# Substitutions in a minibinder designed against a YafO family toxin

The starting design was an 88-residue helical minibinder set against a type II toxin-antitoxin system YafO family toxin from Stutzerimonas. All structures and outcomes described here were computed, not measured in an assay.

Target sequence: MPAVVISRSLRAALTDEPAKDLAAEFRDYKSGALSFGGTFGRDKRFSWPSEAVSHELWHVHLEDEAAIPTWDRLTANFHLRNYTQDNYTSDTMLVYGRLWAAYKAPFLLHSILSPNGHAMMEDGTGMRALAYEYCAEVDAYRREMPGGGWILVE

Starting binder sequence: SERRRKLKAIVMKLADELEQLYKEAGESEDEEEARKRFFAGLRRFINNAPLSLLNIWYGRIKRIMIKKFGVDPSYFDDYDEEVYELVQ

Computed backbone of the complex, before any changes:
Amino acid sequence: MPAVVISRSLRAALTDEPAKDLAAEFRDYKSGALSFGGTFGRDKRFSWPSEAVSHELWHVHLEDEAAIPTWDRLTANFHLRNYTQDNYTSDTMLVYGRLWAAYKAPFLLHSILSPNGHAMMEDGTGMRALAYEYCAEVDAYRREMPGGGWILVE
Amino acid sequence: SERRRKLKAIVMKLADELEQLYKEAGESEDEEEARKRFFAGLRRFINNAPLSLLNIWYGRIKRIMIKKFGVDPSYFDDYDEEVYELVQ
């Protein structure tokens, strides 16, 4: 099971206990223990800008208040063709990646794009800065592990 | 924990009741197979889910029972109170 690390910026934004909860849910999600449609929906690798692509960043949609009616309706109609993970969309996304290019590498949960996640993803300058910040967090984690006080869930 | 075990029991019971509502609404053979797969998966999630996810699924099952099947919202009054206390 890959470990899940919370970035310092995400920890500051959420505070410690919510960040630990999110990391534990994410680990269970990636282990196959949890199905989509609870906390996590559509989950895609970035296709743009090149910096997000080259560092293999991903975004997974989170159930926010606005998404609840739609996610409920998709779940209630589990027999229809639109009952798929890709249709569980929201405007709140968790940006994440792996600490290095390997199947078993730990995940780093970097930031949440909210409340206008799609618009924020279209901001090229913002997304390039986010990708650089992600890389800085990865580098910081590698230098400071295990004594850096990072939140890690195994 | 004790709180997780209690909430799991509530959500599992409501999942069983919701499945019965789908059965009583009438189903084609394909819908029956889809239902069986869905609820088998849901029960596995409920059995292993942390408290926060159990709370999410409580709310979702409740909302589906009310909106799709017309269950009187007051049916959930005692459940709402107990769930609120369990997730504090």
């Amino acid at each position: 099971m890959p470990a899940v690390v919370i970035s310092r910026s995400l920890r500051a934004a959420l505070t410690d206990e919510p960040a630990k909860d999110l990391a534990a849910e994410f680990r269970d999600y990636k282990s196959g223990a949890l199905s989509f449609g609870g906390t996590f929906g559509r989950d895609k690798r970035f296709s743009w800008p090149s910096e997000a692509v080259s560092h293999e960043l991903w975004h997974v949609h989170l159930e926010d208040e606005a998404a609840i009616p739609t996610w409920d309706r998709l779940t209630a109609n589990f027999h229809l063709r639109n009952y798929t993970q890709d249709n569980y969309t929201s405007d709140t996304m968790l940006v994440y990646g792996r600490l290095w290019a390997a199947y078993k590498a730990p995940f780093l949960l970097h930031s949440i794009l909210s409340p206008n996640g799609h618009a924020m993803m279209e901001d090229g300058t913002g997304m390039r800065a986010l990708a650089y910040e992600y890389c800085a967090e990865v580098d910081a984690y590698r230098r400071e592990m295990p004594g850096g006080g990072w939140i890690l869930v195994e | 924990s004790e709180r997780r075990r209690k909430l799991k029991a509530i959500v599992m019971k409501l999942a069983d009741e919701l499945e019965q509502l789908y059965k009583e609404a009438g189903e084609s053979e394909d819908e029956e197979e889809a239902r069986k797969r869905f609820f088998a998966g849901l029960r596995r999630f409920i059995n292993n889910a942390p408290l926060s996810l159990l709370n999410i699924w409580y709310g979702r099952i409740k909302r589906i029972m009310i909106k799709k099947f017309g269950v009187d919202p007051s049916y959930f009054d005692d459940y709402d109170e107990e769930v609120y206390e369990l997730v504090q």

The binder sat mainly on its second and third helices. A34, R35, F38 and F39 of helix 2 gathered around F78 in a target loop, joined by Y22 of helix 1, while binder F45 lay against target L34 and S35. Along helix 3, L53, I56, W57 and I64 packed on a surface running from target E25 past G38 to T75 and A76. On the same helix, R60 formed salt bridges with target E63 and D72, and R63 also paired with D72.

Each variant was made from, and compared with, the running best, which was initially this design.

## L53M

The computed result for L53M was much weaker binding to the target. Binder L53, near the start of helix 3, had packed against target E25 and L34, whereas the methionine variant could not be placed reliably on the target. Methionine is also hydrophobic, but longer and more flexible, so the site may depend on the compact, branched shape of leucine. L53 was retained.

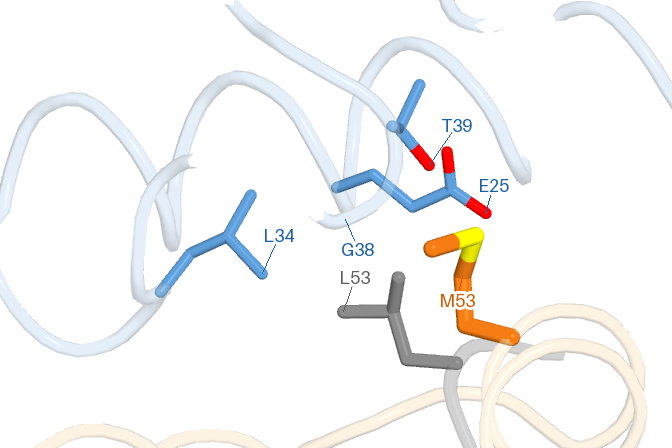
Close-up of L53M with target E25, L34, G38 and T39, showing the old side chain in gray, the new one in orange and the target's residues in blue. Here and below, any dashes link polar atoms that lie close in one sampled model; the text follows the consensus of the predictions, so the two can differ.

## I56E

Engineered into the running best, I56E was predicted to loosen binding greatly. The isoleucine, on binder helix 3, had rested on target G38, and with glutamate no dependable binding arrangement emerged. Target E63 lies close by, so the substitution probably brought like charges together while removing a nonpolar contact. It was discarded.

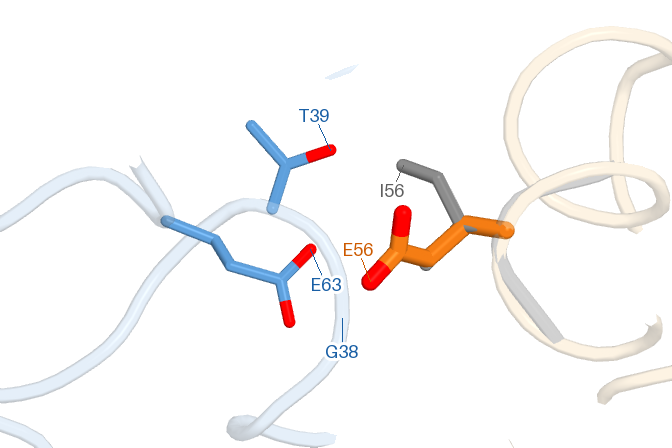
Close-up of I56E, laid onto the earlier design's pose, with target G38, T39 and E63.

## E31D+F38W

Binding was evaluated for E31D+F38W, which hurt it severely in the prediction. On binder helix 2, E31 had only grazed target H79, but F38 had nestled among target T75, F78 and Y83. The variant's position on the target was uncertain. The larger tryptophan ring may have crowded a site suited to phenylalanine, although an effect of shortening E31 could not be excluded. Neither substitution was kept.

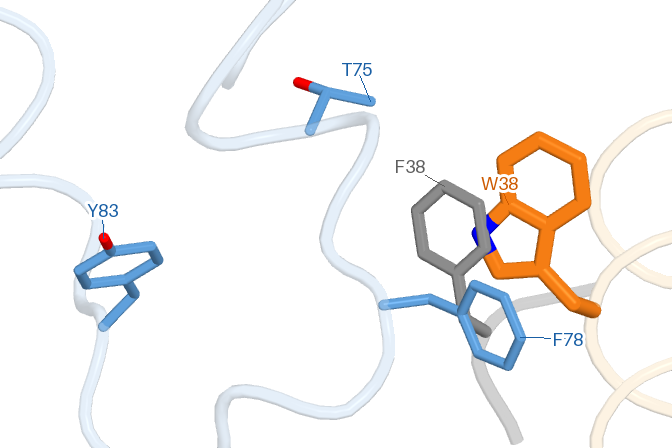
Close-up of F38W with target T75, F78 and Y83.

## K8A

With K8A, the modelled binder appeared to hold the target about as tightly as before. Neither lysine nor alanine at this helix 1 position made a persistent contact with the target. Elsewhere, binder L53 lost its packing on target L34, and binder R63 its packing on target I68, without evident cost. The starting design remained the running best.

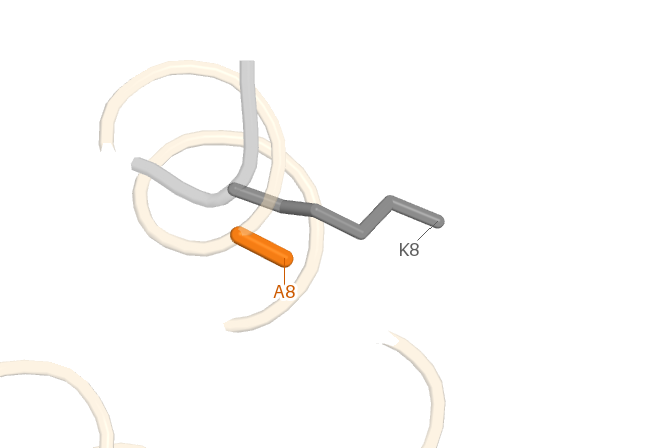
Close-up of K8A, with no target residue near enough to be drawn.

## P50Q+I56L

The P50Q+I56L variant was expected to bind much more weakly than the running best. Binder P50, in the loop before helix 3, had lightly brushed target D28, and binder I56 had packed on target G38. No convincing complex was obtained with the pair. Glutamine could have relaxed a turn stiffened by proline, or leucine, which branches farther from the backbone than isoleucine, could have fitted poorly over G38. The two effects were not separable, and the pair was dropped.

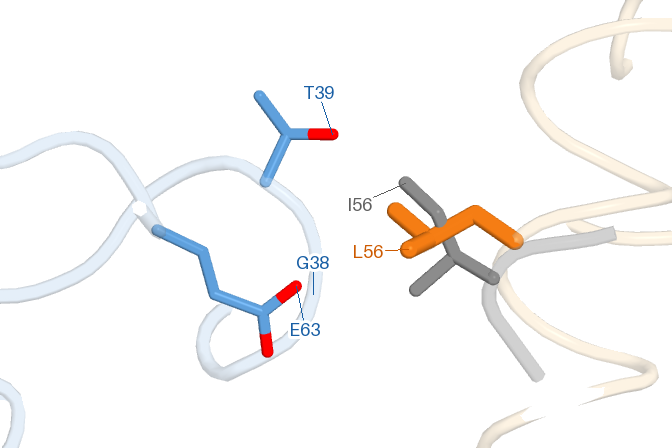
Close-up of I56L with target G38, T39 and E63.

## I56R

For I56R, the computation gave tighter binding to the target. Arginine preserved the packing that isoleucine had made on target G38, and also reached target E63, lying against it and forming a salt bridge. Its hydrocarbon stem could apparently stand in for isoleucine while its positive tip met the acid. Together with the glutamate result, this suggested that charge mattered at binder position 56. The variant became the running best.

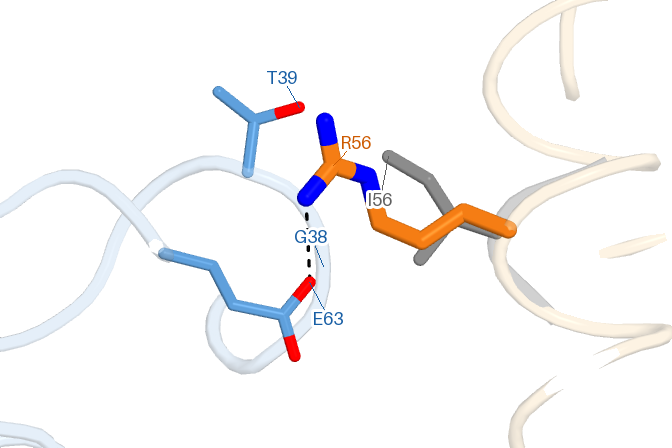
Close-up of I56R with target G38, T39 and E63.

## I64V

Introduced into the running best, I64V roughly preserved predicted binding. Both side chains, farther along binder helix 3, packed on target A76. Valine is one carbon shorter but has the same branching next to the backbone, which seemed sufficient for this small nonpolar contact. With no clear gain, I64 stayed.

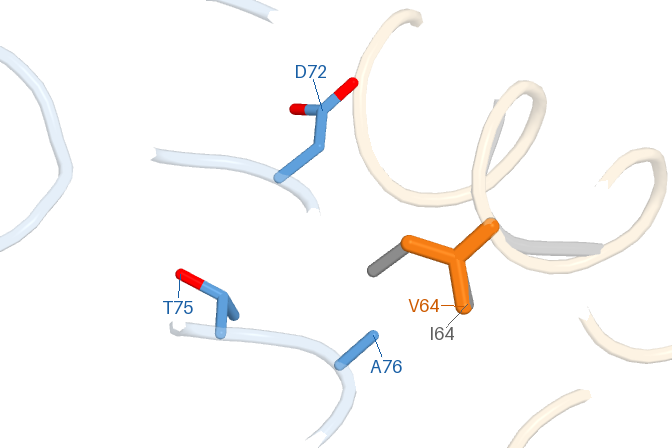
Close-up of I64V with target D72, T75 and A76.

## R56L

When binding was modelled for R56L, it suffered heavily. Binder R56 had packed on target G38 and paired with target E63, whereas the leucine variant found no well-defined position on the target. Leucine cannot form that salt bridge, and its poor showing here and in P50Q+I56L suggested that hydrophobicity alone did not satisfy the site. R56 was retained.

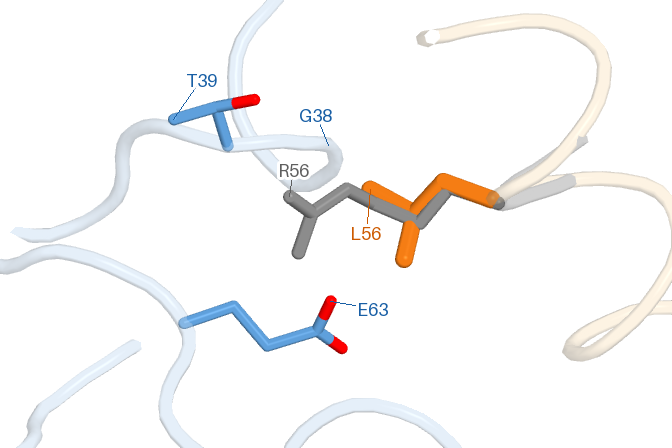
Close-up of R56L, laid onto the earlier design's pose, with target G38, T39 and E63.

## R60K

With R60K, the binder appeared in the prediction to grip the target more tightly. Lysine, in the middle of binder helix 3, kept arginine's salt bridges with target E63 and D72 and its hydrogen bond to the backbone of target G37, but packed on target G38 instead of T75.

Nearby, binder R56 gained packing and a hydrogen bond with target T39, and binder W57 came onto target G38 as L53 left it. The slimmer side chain may have let its neighbours settle against the target loop in this particular design. R60K was carried forward alongside I56R.

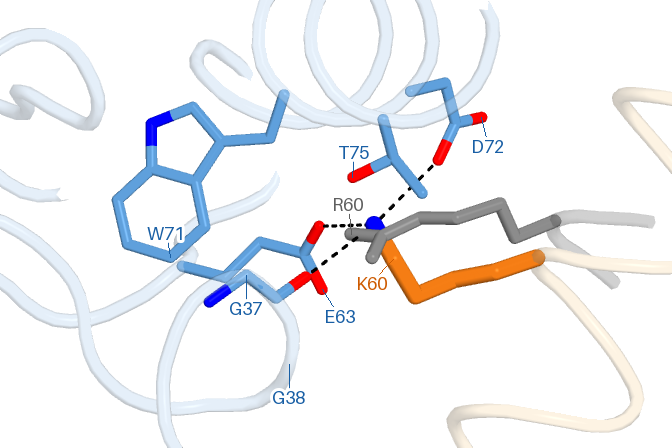
Close-up of R60K with target G37, G38, E63, W71, D72 and T75.

## F45E+P50R

Compared with the running best, F45E+P50R was expected to bind the target more tightly. On binder helix 2, glutamate kept the phenylalanine's packing on target L34 and added a hydrogen bond to the backbone of target S35. In the binder loop, proline had lain against target A24, E25 and D28. Arginine retained the A24 contact and formed a salt bridge with target D21.

Binder N48 also gained packing and a backbone hydrogen bond at target A33, and binder L53 returned to target G38, while binder S52 lost its hydrogen bond to target E25. Both substitutions supplied plausible polar partners, to an exposed backbone and an acidic helix respectively, so neither could be credited alone. Both entered the running best.

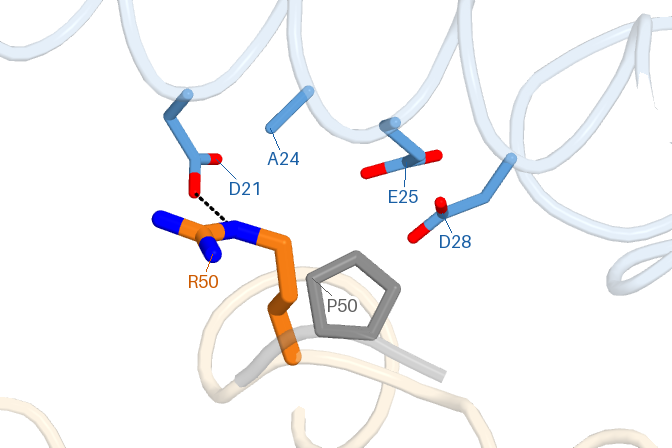
Close-up of P50R with target D21, A24, E25 and D28.

## F38S+W57H

The calculation for F38S+W57H indicated much weaker binding. Serine at binder position 38 still touched target F78 but lost T75 and Y83. Histidine at binder position 57 packed on target G37, giving up the tryptophan's contacts with G38 and T75.

Binder L18 and L42 now met target F36, and the backbone hydrogen bonds made by binder E45 and N48 disappeared, although E45 found another hydrogen bond to target S35. Shrinking both aromatic residues probably left the surface around target T75 poorly filled, with the share of each unresolved. The pair was rejected.

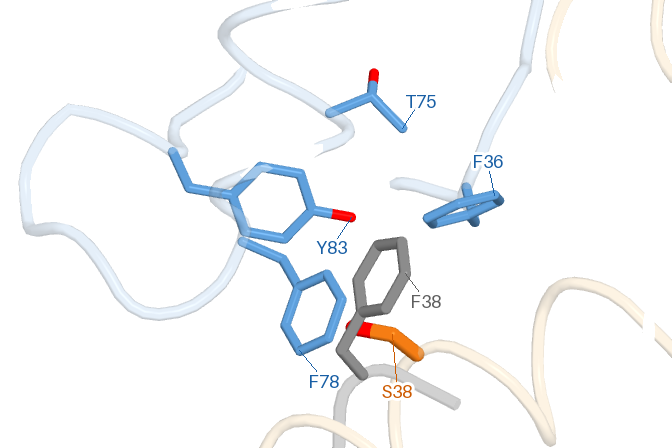
Close-up of F38S with target F36, T75, F78 and Y83.

## A49I

Built into the running best, A49I loosened binding in the model. Alanine, in the binder loop after helix 2, had scarcely reached target L34, and isoleucine packed against it. However, binder N48 lost its hold on target A33, and binder L53 left target G38. The added bulk may have nudged the neighbouring residues away, costing more than the new contact returned. A49 stayed.

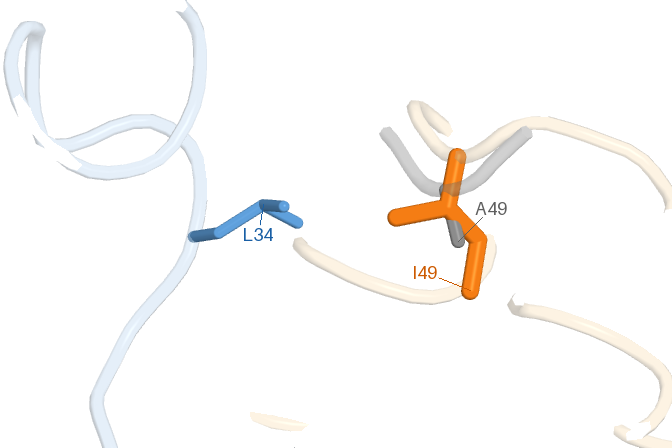
Close-up of A49I with target L34.

## N48M

Binding was computed for N48M, which neither helped nor hurt appreciably. At the end of binder helix 2, methionine packed on target A33 as asparagine had, but could not donate its hydrogen bond to the A33 backbone. That bond therefore seemed dispensable, at least when packing remained. The substitution was not adopted.

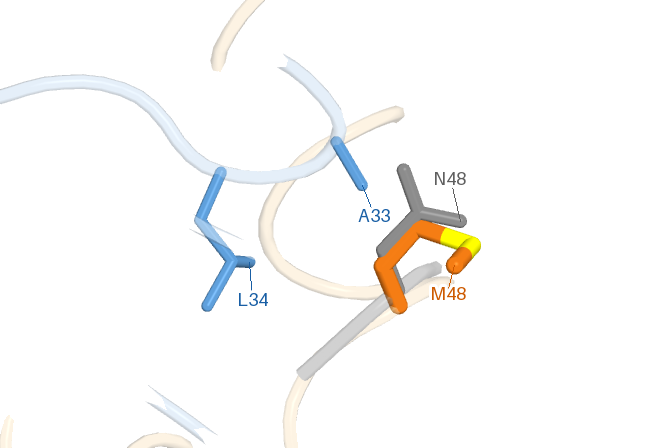
Close-up of N48M with target A33 and L34.

## K60R

With the reversion K60R, predicted binding appeared about as tight as that of the running best. Arginine kept the salt bridges with target E63 and D72, added a hydrogen bond to the target G37 backbone, and packed on target W71, D72 and T75. Binder R63 gained packing on D72, while binder R56 lost packing on target G38.

The earlier advantage of lysine thus did not recur once F45E+P50R was present, and the contacts did not explain why. Either positive side chain seemed able to serve the acidic pair. K60 was kept.

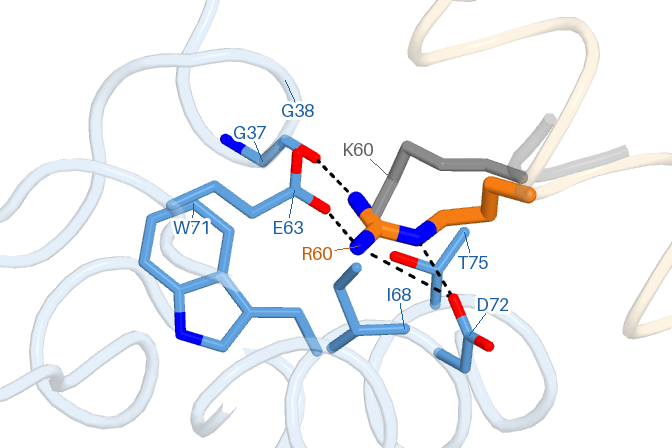
Close-up of K60R with target G37, G38, E63, W71, D72 and T75.

## W57G+K68Q

One would have expected W57G+K68Q, on the basis of the model, to bind far more weakly than the running best. Glycine abolished the packing of binder W57 on target G38 and T75. Farther along helix 3, binder K68 had been hydrogen-bonded to target N77, whereas glutamine only skimmed A76 and N77.

Binder R56 gained a salt bridge with target E25, but binder E45 and N48 lost their hydrogen bonds to the target backbone, and N48 its packing. Glycine can both leave a cavity and destabilize a helix, making it a likely contributor, though it was not tested alone. Neither substitution was kept.

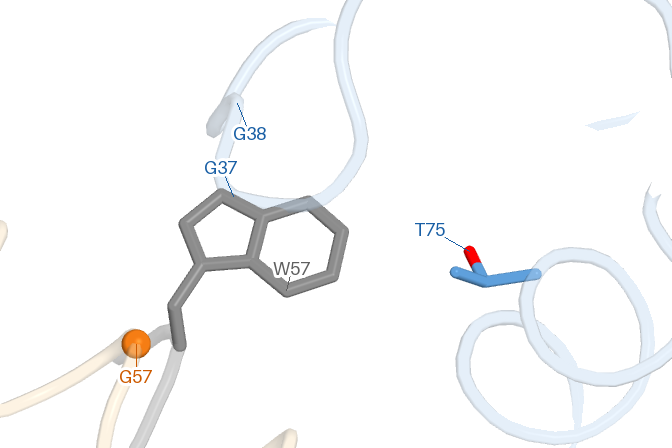
Close-up of W57G with target G37, G38 and T75.

## R56Y

The computed outcome for R56Y was weaker binding. Tyrosine still packed on target G38 and E63, and formed hydrogen bonds to E63 and the backbone of target G37 and G38. It lacked the salt bridge with E63, however, and the contacts that arginine had developed with target T39.

Binder S52 and K60 gained contacts with target E25 and T75, respectively, while binder N48 left target A33 and binder L53 left E25. Neutral hydrogen bonding apparently replaced the charge pair only in part, consistent with a smaller loss than for leucine. R56 remained.

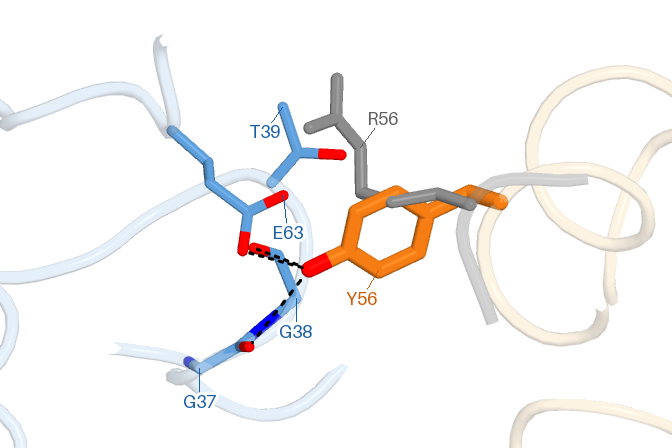
Close-up of R56Y with target G37, G38, T39 and E63.

## E45D

Placed in the running best, E45D was predicted to leave binding essentially intact. Aspartate kept the packing on target L34 and the hydrogen bond to the target S35 backbone, and also packed on S35, while binder N48 lost its packing on target A33. Either acid could evidently reach this backbone. E45 was retained.

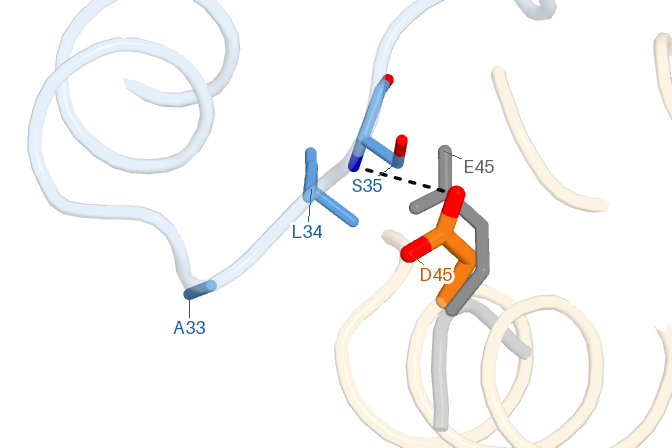
Close-up of E45D with target A33, L34 and S35.

## Final design and the target's preferences

The best design overall carried F45E+P50R+I56R+R60K. It was predicted to bind much more tightly than the starting design, with a confidently modelled interface.

Final binder sequence: SERRRKLKAIVMKLADELEQLYKEAGESEDEEEARKRFFAGLRREINNARLSLLNRWYGKIKRIMIKKFGVDPSYFDDYDEEVYELVQ

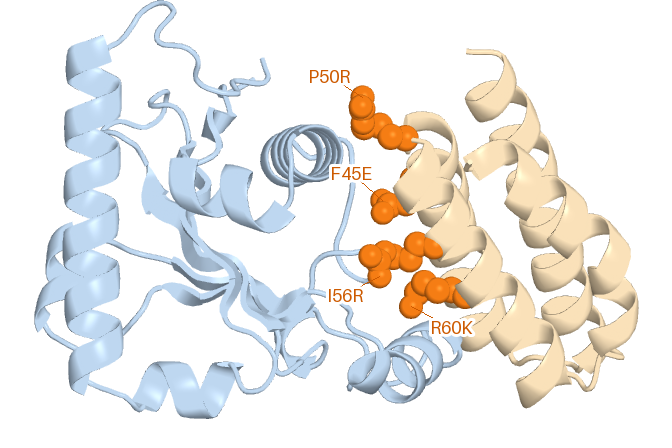
The whole final complex, with the target in pale blue, the binder in pale orange and the side chains that differ from the start as orange spheres.

The predictions favored a closely fitted nonpolar patch next to positive charges. Binder F38 and W57 covered the surface around target T75, with Y22, A34, R35 and F39 joining F38 around target F78. Their aromatic rings appeared worth preserving, although F38 and W57 were only changed in paired substitutions. Leucine was strongly preferred to methionine at binder position 53, and alanine to isoleucine at 49.

Toward target E63 and D72, the predictions favored arginine at binder position 56 and lysine or arginine at 60, accompanied by the unvaried R63. An acid at binder position 45, facing the target S35 backbone, and arginine at 50, facing target D21, were favored as a pair. Binder positions 8, 48 and 64 tolerated the replacements tried.

The predictions argued against glutamate, leucine or tyrosine at binder position 56, against extra bulk at 49, and against combinations that resized the aromatic side chains at 38 or 57.